Target, a thioesterase domain-containing protein from Gammaproteobacteria (possibly a single domain of it): MMFRRQTTLEQLNALSRNTLMEPLGIVFTELGTDFLRATMPVGTRTHQPYGLLHGGASAALAETLGSTAAGLCVGEDEGVVGIEINANHLRGVREGVVTGTARPLHVGRSTQVWEMRIEDAAGELVCISRLTLAVIRRRS

Starting binder, a nanobody (VHH) of 116 residues: QVQLQESGGGLVQPGGSLRLSCAASGDTLGLAAMGWYRQSPGKQRELVATISSGGNIFHVYSVKGRFTISRENAKNAWYLQMNSLKPEDTGVYYCHAQDFAWFMSWGQGTQVTVSS

In silico complex, binder last:
Amino acid sequence: MMFRRQTTLEQLNALSRNTLMEPLGIVFTELGTDFLRATMPVGTRTHQPYGLLHGGASAALAETLGSTAAGLCVGEDEGVVGIEINANHLRGVREGVVTGTARPLHVGRSTQVWEMRIEDAAGELVCISRLTLAVIRRRS
Amino acid sequence: QVQLQESGGGLVQPGGSLRLSCAASGDTLGLAAMGWYRQSPGKQRELVATISSGGNIFHVYSVKGRFTISRENAKNAWYLQMNSLKPEDTGVYYCHAQDFAWFMSWGQGTQVTVSS
């Protein structure tokens, strides 16, 4: 699967200032032919009360990756809106950086489903997430 | 359904300046990003600059320091100030908008020619 819209990491990251991505420290790091990757630091701004990466921060990273990737997959006369995200939190992380990668499970005419894998520095799975989006078209 | 109309193109000598304007009408409340693309002869349309509804600005490297995108919220308009123009800046300039649902809208284009 290939992204249908042209963009660069510099463009994506420049548009993240003064948004939720900035306080969370989310940075897009790689735009491949069929995946989008970003990092997020693990520290006091992303911690839950006991000093582990907050599951909500992981979900925000996943949502950011999946929705951006999905938007890059539609044509100019199409739009995409999120329907549902789920996240399973599989491993605690206290410090360092996590890396999220969004890959398509389904890119169809009416729906898209993206999988986001969030891993620690050792490559261990921290969170697995799916995002479902509707593909919409301009009304008459 | 957003309608976009460009103005301000023309013929200018190298080193000169032009200011492009884009006026948006219709359903403008959902605009998330506004910008300018250009298409040189024989090439694909390329991004020049964008400004988000939150005010975040991006210019591609080839125009950074020479071009400035700006926005006038009260008029649903955005602008591209083009200084120190070079022959490689020649092309058709399109204003562009994207809404929060990722729908794109394009103007019809305005010609910019930089020539002696």
């Amino acid at each position: 699967m290939m992204f249908r819209r042209q963009t660069t990491l510099e463009q994506l990251n420049a548009l993240s200032r003064n948004t939720l991505m900035e306080p969370l420290g989310i940075v897009f790091t790689e735009l491949g032919t069929d995946f989008l990757r970003a990092t997020m630091p693990v520290g006091t701004r992303t911690h839950q009360p006991y000093g582990l990466l907050h599951g909500g921060a992981s979900a925000a990273l996943a949502e950011t990756l999946g929705s951006t990737a999905a938007g890059l997959c539609v044509g100019e006369d199409e739009g995409v809106v999120g329907i549902e995200i789920n996240a399973n939190h599989l491993r605690g992380v206290r410090e360092g950086v996590v890396t999220g990668t969004a890959r398509p499970l389904h890119v169809g005419r009416s729906t898209q489903v993206w999988e986001m894998r969030i891993e620690d520095a050792a490559g261990e799975l921290v969170c697995i997430s799916r995002l479902t989006l509707a593909v919409i078209r301009r009304r008459s | 359904q957003v309608q976009l109309q460009e103005s301000g193109g023309g013929l200018v000598q190298p080193g000169g300046s032009l200011r492009l304007s884009c006026a948006a009408s219709g359903d403008t409340l959902g605009l998330a990003a506004m910008g300018w693309y250009r298409q040189s002869p024989g090439k694909q349309r390329e991004l020049v600059a964008t400004i988000s509804s939150g005010g975040n600005i991006f210019h591609v490297y080839s125009v950074k320091g020479r071009f400035t995108i700006s926005r006038e919220n009260a008029k649903n308009a955005w602008y591209l100030q083009m200084n120190s123009l070079k022959p490689e800046d020649t092309g058709v300039y399109y204003c562009h908008a994207q809404d929060f649902a990722w729908f794109m809208s394009w103007g019809q284009g305005t010609q910019v020619t930089v020539s002696s």

Residues are numbered sequentially along each chain, not by an antibody scheme. Every structure is a model, and every statement about binding is a prediction drawn from it rather than a measurement.

The site has two parts. One runs from target E10 to R17, is mostly helical, and meets the binder's framework residue L47 and CDR2 residues N56 and F58. The other comprises target R5, helix residues T68 and G71, and the strand and loop segments E76–V80 and I136–R138. It meets the binder's CDR3, through Q98 and A101–M104, and framework residue W106.

## Round 1: N56R/F58L

With N56R/F58L, the binder is predicted to hold the target less firmly than the starting design does. Binder N56 hydrogen-bonds to the backbone of target L15 and R17; arginine loses these bonds and brings its positive charge close to that of R17. Binder L58 still lies against target E10, Q11 and A14, as the phenylalanine does. The contacts suggest that position 56 is responsible, but the mutations are not separated, and neither is kept.

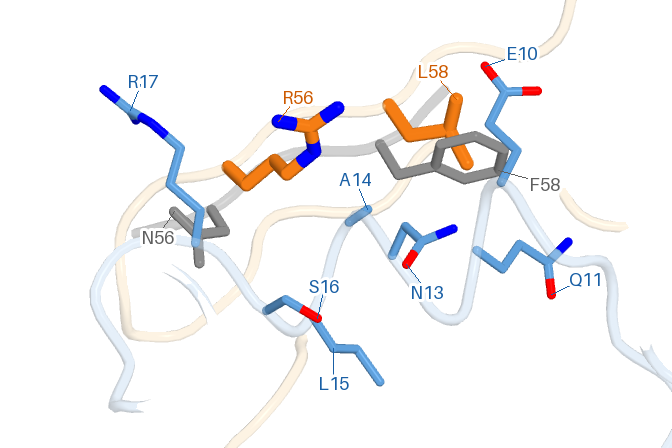
N56R/F58L beside target E10, Q11, A14, L15 and R17, with old side chains in gray, new ones in orange and target residues in blue. These views use one predicted model apiece and draw its polar contacts as dashes; the description keeps to bonds found in a majority of the models.

## Round 2: W102L

The W102L variant is set against the starting design, and its predicted binding is inferior. In CDR3, the tryptophan rests against target R5, T68, G71 and V80. Leucine keeps the backbone hydrogen bond to R5 but fits against only G71 and V80, probably because it cannot span the surface that the broad indole ring covers.

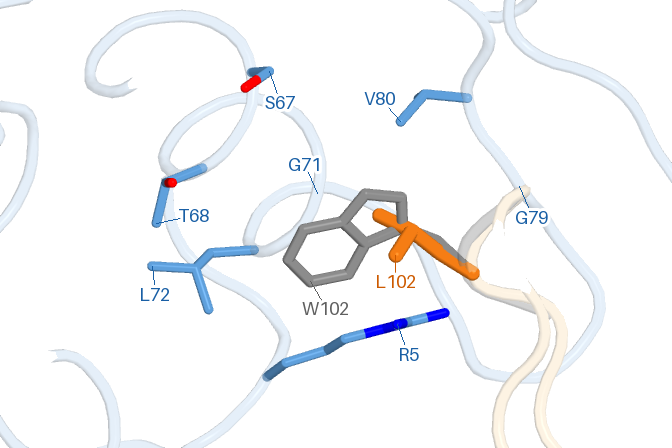
W102L among target R5, T68, G71 and V80.

## Round 3: W102L/S105Y

The binder is next modified through W102L/S105Y, and its predicted affinity falls. Binder S105, in CDR3, only grazes target R138, and the variant cannot be placed reliably enough to show what tyrosine does there. The added ring evidently does not make up for the missing tryptophan.

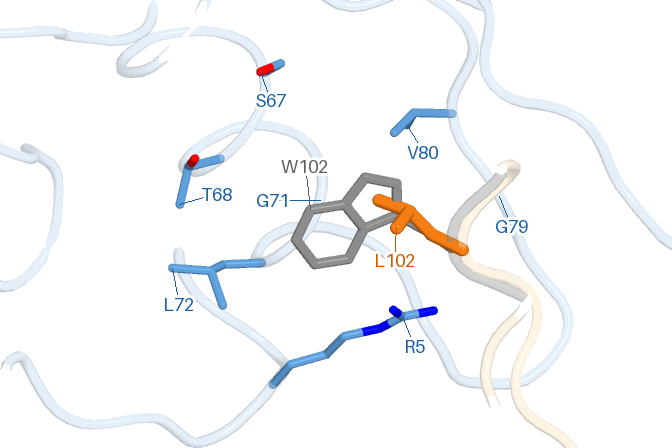
The W102L mutation of this pair, with target R5, T68, G71 and V80.

## Round 4: N56Q

As for N56Q, the binder ends up with worse predicted binding. Glutamine still leans on target R17, but loses the contact with L15 and the hydrogen bonds to the backbone of both. It offers the same neutral amide one methylene farther out, which suggests that these bonds depend on the exact reach of asparagine.

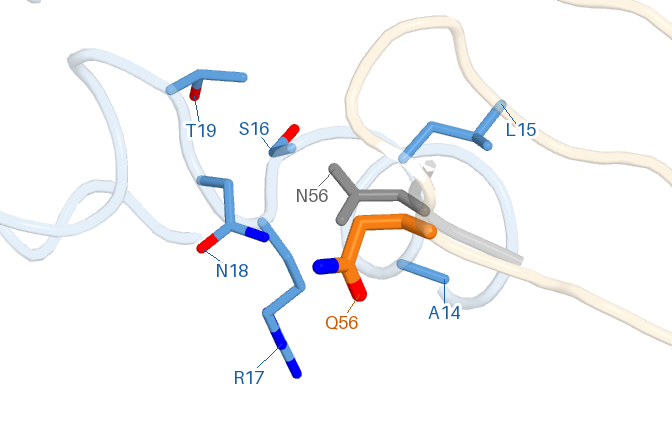
N56Q beside target L15, S16 and R17.

## Round 5: A33I

The A33I variant is a keeper, predicted to bind the target better. Alanine at this CDR1 position makes no lasting contact, whereas isoleucine just reaches target L15. A larger aliphatic group may help shield that leucine from water, although so light a touch explains the gain only in part. A33I becomes the best design so far.

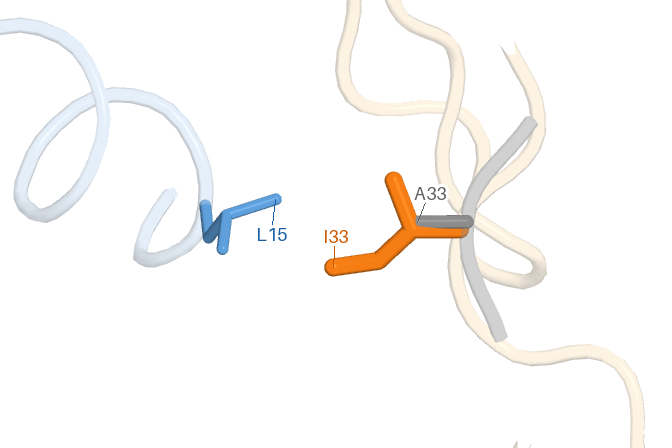
A33I beside target L15.

## Round 6: W102A

With W102A, the binder is predicted to hold the target far less firmly than the best design so far. A methyl group replaces the ring that covers target R5, T68, G71 and V80, and no dependable binding arrangement emerges. Together with the leucine result, this implies that the surface calls for a large side chain.

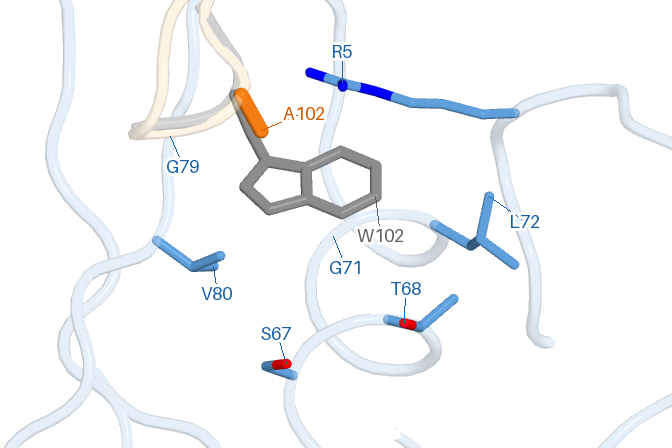
W102A among target R5, T68, G71 and V80.

## Round 7: I33V/F103L

The I33V/F103L variant is compared with the best design so far, and its predicted binding is about the same. Binder V33 brushes target L15 much as isoleucine does. In CDR3, F103 lies across target D77–G79 and I136–R138, of which leucine retains E78, G79 and I136. These may be the contacts that matter most, though the two mutations could also offset each other. The binder keeps I33 and F103.

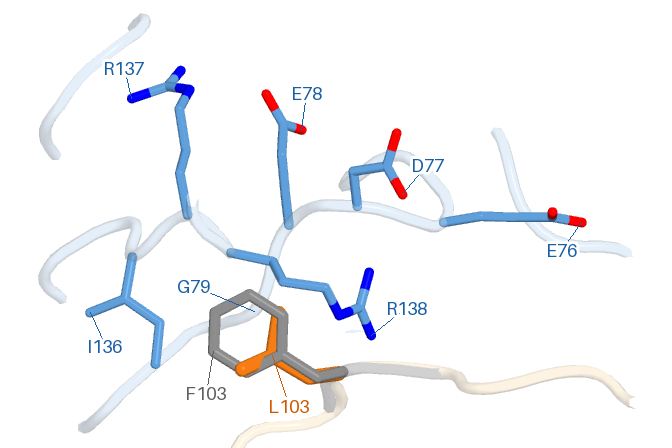
F103L against target D77–G79 and I136–R138.

## Round 8: F103Y

When the binder is modified through F103Y, its predicted affinity falls sharply. Tyrosine adds only a hydroxyl to the ring that sits against target G79, I136 and their neighbours, yet the binder's placement becomes uncertain. The hydroxyl may lack room or a hydrogen-bond partner, but there are no reliable contacts to confirm this.

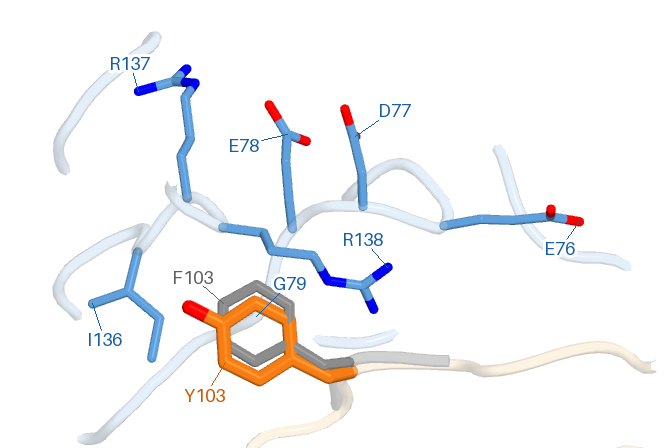
F103Y with target D77–G79 and I136–R138.

## Round 9: N56K

As for N56K, the binder is expected to bind far worse. Lysine rests against target A14 and R17 without the hydrogen bonds that asparagine makes to the L15 and R17 backbone. That loss is shared with arginine and glutamine and is the likely common cause; a positive charge near target R17 may add to it.

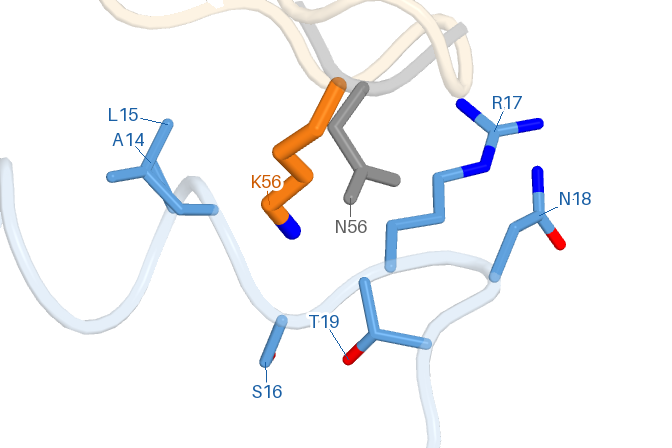
N56K beside target A14, L15 and R17.

## Round 10: M104H

The M104H variant is dropped, with far worse predicted binding. In CDR3, M104 lies against target R5 and E76, while its backbone hydrogen-bonds to the E76 backbone and to R138. The histidine variant has no well-defined position on the target. A rigid ring may fit poorly where the flexible methionine chain runs.

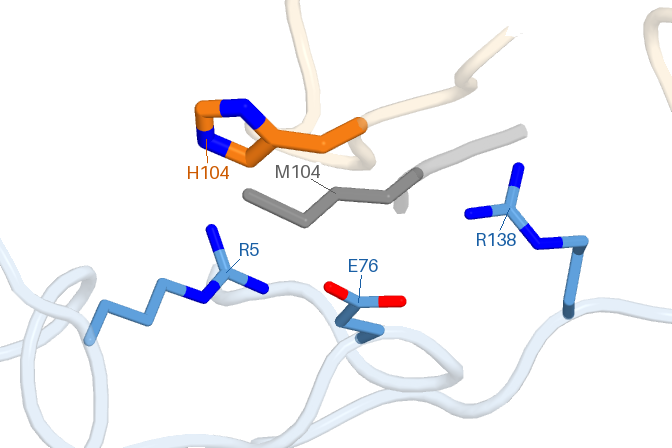
M104H with target R5, E76 and R138.

## Round 11: F103Q

With F103Q, the binder is predicted to hold the target much less firmly. A polar amide replaces the phenyl ring, and the complex can no longer be modelled with confidence. Although target D77, E78, R137 and R138 are charged, the surface around G79 and I136 appears to favor a nonpolar partner.

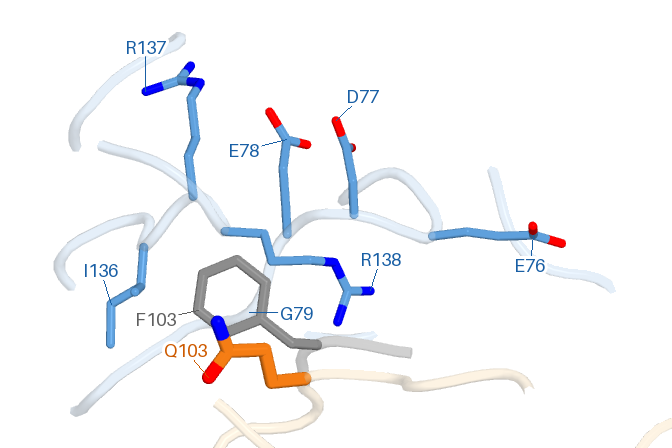
F103Q with target D77–G79 and I136–R138.

## Round 12: F103W

The F103W variant is set against the best design so far, and its computed binding is far inferior. No trustworthy arrangement replaces the fit of phenylalanine against target D77–G79 and I136–R138. Aromatic character alone is therefore not enough, and the tyrosine and tryptophan results together suggest that space is limited.

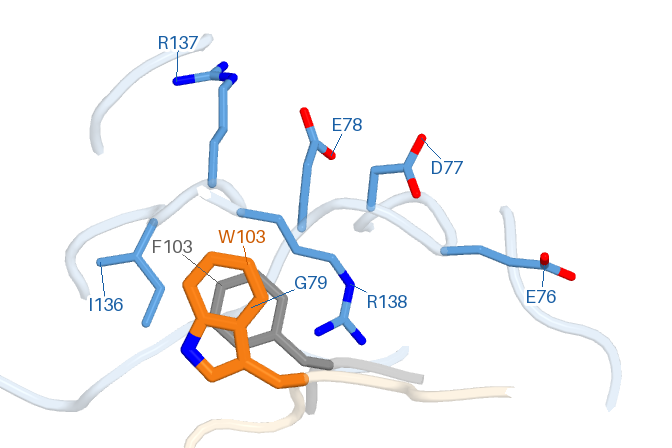
F103W with target D77–G79 and I136–R138.

## Round 13: F103V

The binder is modified through F103V, and its predicted affinity falls steeply. Again the variant does not settle clearly on the target. Valine is nonpolar but short and branched at the β-carbon, so it may fail to reach target E78, G79 and I136, which both phenylalanine and leucine contact.

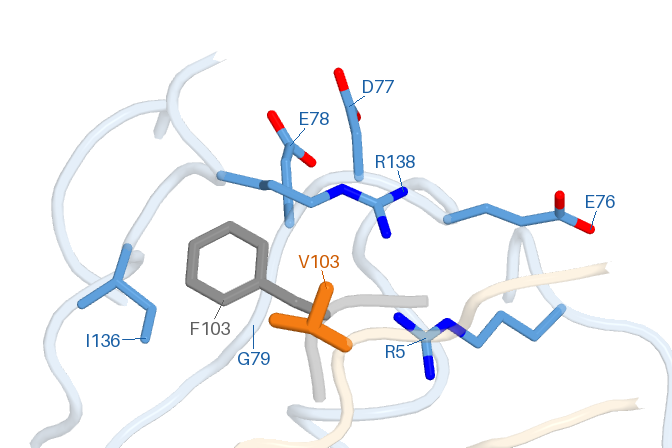
F103V with target R5, E76–G79, I136 and R138.

## Round 14: G54H/A101F

As for G54H/A101F, the binder ends up with better predicted binding. In CDR3, F101 preserves the main-chain hydrogen bond that alanine makes with target V80 and adds packing against V81 and I136. In CDR2, H54 lightly touches target N18, where glycine has no persistent contact. Covering the hydrophobic strand residues is the more plausible source of the gain, but neither mutation is tested alone. Both join A33I in the best design so far.

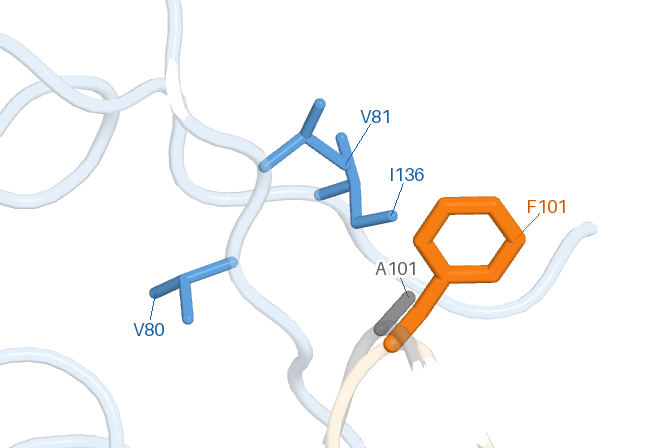
A101F against target V80, V81 and I136.

## Round 15: T50F

The T50F variant earns its place, as it is predicted to bind better. Threonine at this CDR2 position has no stable contact, whereas phenylalanine reaches target Q11 and L15, about one helical turn apart. The ring probably fills unused space along that face of the helix. T50F is carried forward with A33I/G54H/A101F.

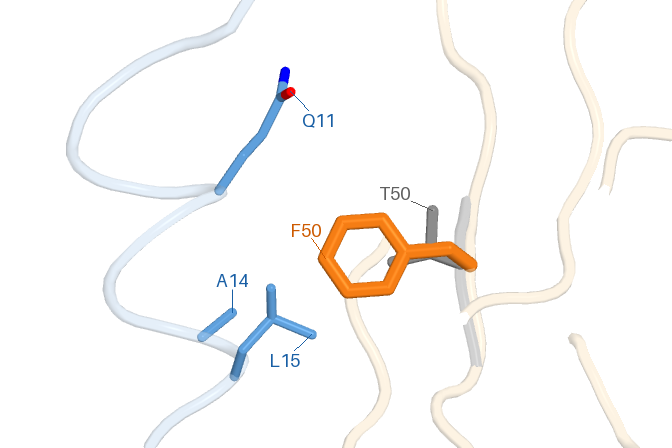
T50F beside target Q11, A14 and L15.

## Round 16: M104Q

With M104Q, the binder is predicted to hold the target about as firmly as before. Glutamine keeps the packing against target R5 and the backbone hydrogen bond to R138, but gives up the contacts with E76. Elsewhere, binder Q98 loses its hydrogen bond to target R5 and binder W106 its packing against target E76, while binder W102 gains contact with target L72.

The contacts do not fully explain why these losses cost so little. Unlike histidine, glutamine is flexible and close to methionine in shape, which may let the loop adjust. M104 is retained.

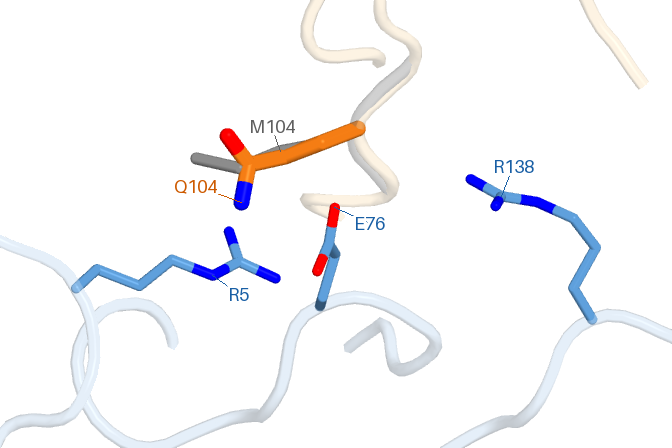
M104Q with target R5, E76 and R138.

## Round 17: N56V/Q98R

The N56V/Q98R variant is compared with the best design so far, and its modelled binding is inferior. Binder V56 touches target R17, but its side chain cannot hydrogen-bond to the target backbone. In CDR3, R98 only skims target R5, to which glutamine forms a hydrogen bond. A new bond from the backbone of binder I57 to target R17 apparently does not compensate. Either mutation could account for the decline, and neither is kept.

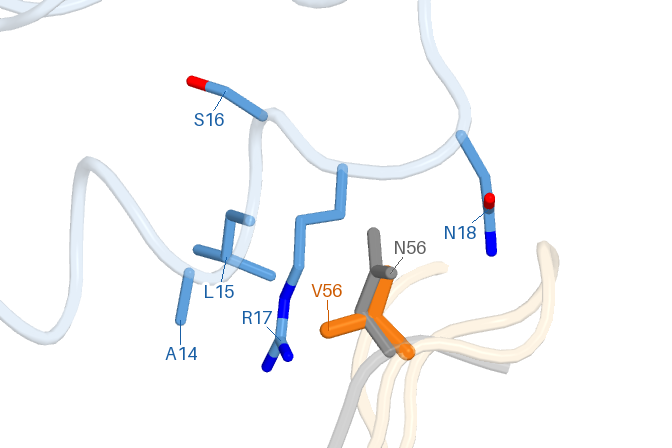
N56V beside target L15, S16 and R17.

## Round 18: S52Y

When the binder is modified through S52Y, its predicted affinity falls by a large margin. Serine at this CDR2 position scarcely meets target L15, whereas tyrosine lies against it. However, binder F50 loses contact with target Q11, and binder N56 loses its packing and hydrogen bond with target L15, gaining a bond to N18 instead. The bulky ring seems to crowd out neighbours that are already well placed, and the mutation is discarded.

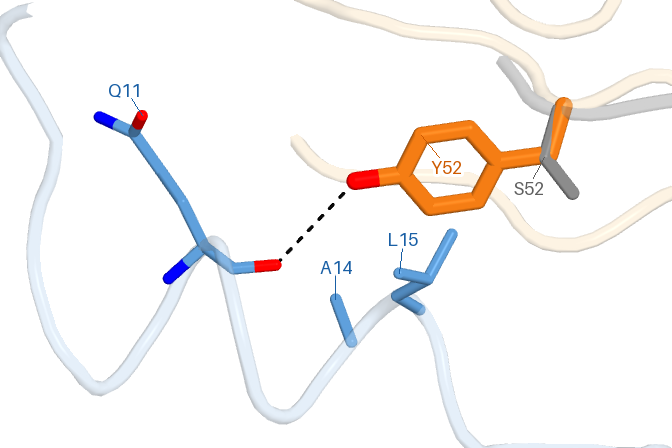
S52Y beside target Q11, A14 and L15.

## The final design

The best design overall carries A33I/T50F/G54H/A101F: QVQLQESGGGLVQPGGSLRLSCAASGDTLGLAIMGWYRQSPGKQRELVAFISSHGNIFHVYSVKGRFTISRENAKNAWYLQMNSLKPEDTGVYYCHAQDFFWFMSWGQGTQVTVSS

It is predicted to bind far better than the starting design, and its interface is modelled with confidence. The starting contacts persist, now joined by binder I33 and F50 on the target helix and binder F101 on target V81 and I136. Binder Q1 also rests against target R138.

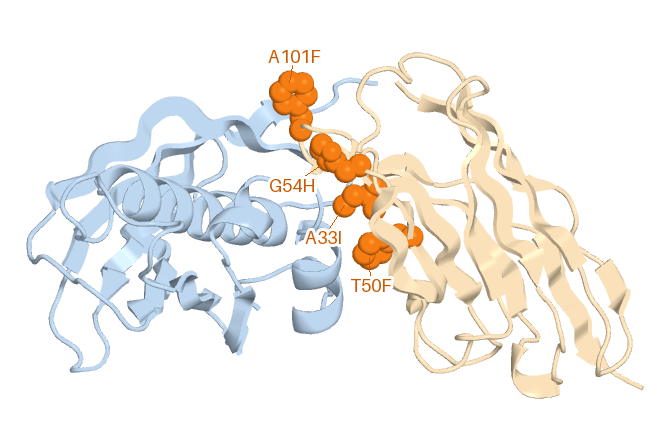
The whole final complex, with the target in pale blue, the binder in pale orange and the side chains that differ from the start as orange spheres.

## What the target wants from a binder

In CDR3, the predictions favor backbone hydrogen bonds to the target supported by closely fitted side chains. Binder position 102 does best with tryptophan rather than the smaller residues tried. Position 103 favors a nonpolar group of intermediate size: phenylalanine, or leucine as tested alongside I33V, but not valine, glutamine, tyrosine or tryptophan. Position 104 accepts flexible methionine or glutamine, but not histidine. Phenylalanine at 101, introduced together with H54, appears to suit the hydrophobic patch of target V81 and I136.

Along the helix, the predictions favor nonpolar side chains that reach target L15 from previously unused positions, as binder I33 and F50 do. They also favor asparagine at binder position 56, whose short amide bonds to the target backbone. The changes to avoid here are longer, positively charged or nonpolar replacements for binder N56, and a ring as bulky as tyrosine at position 52, which gains a contact at its neighbours' expense.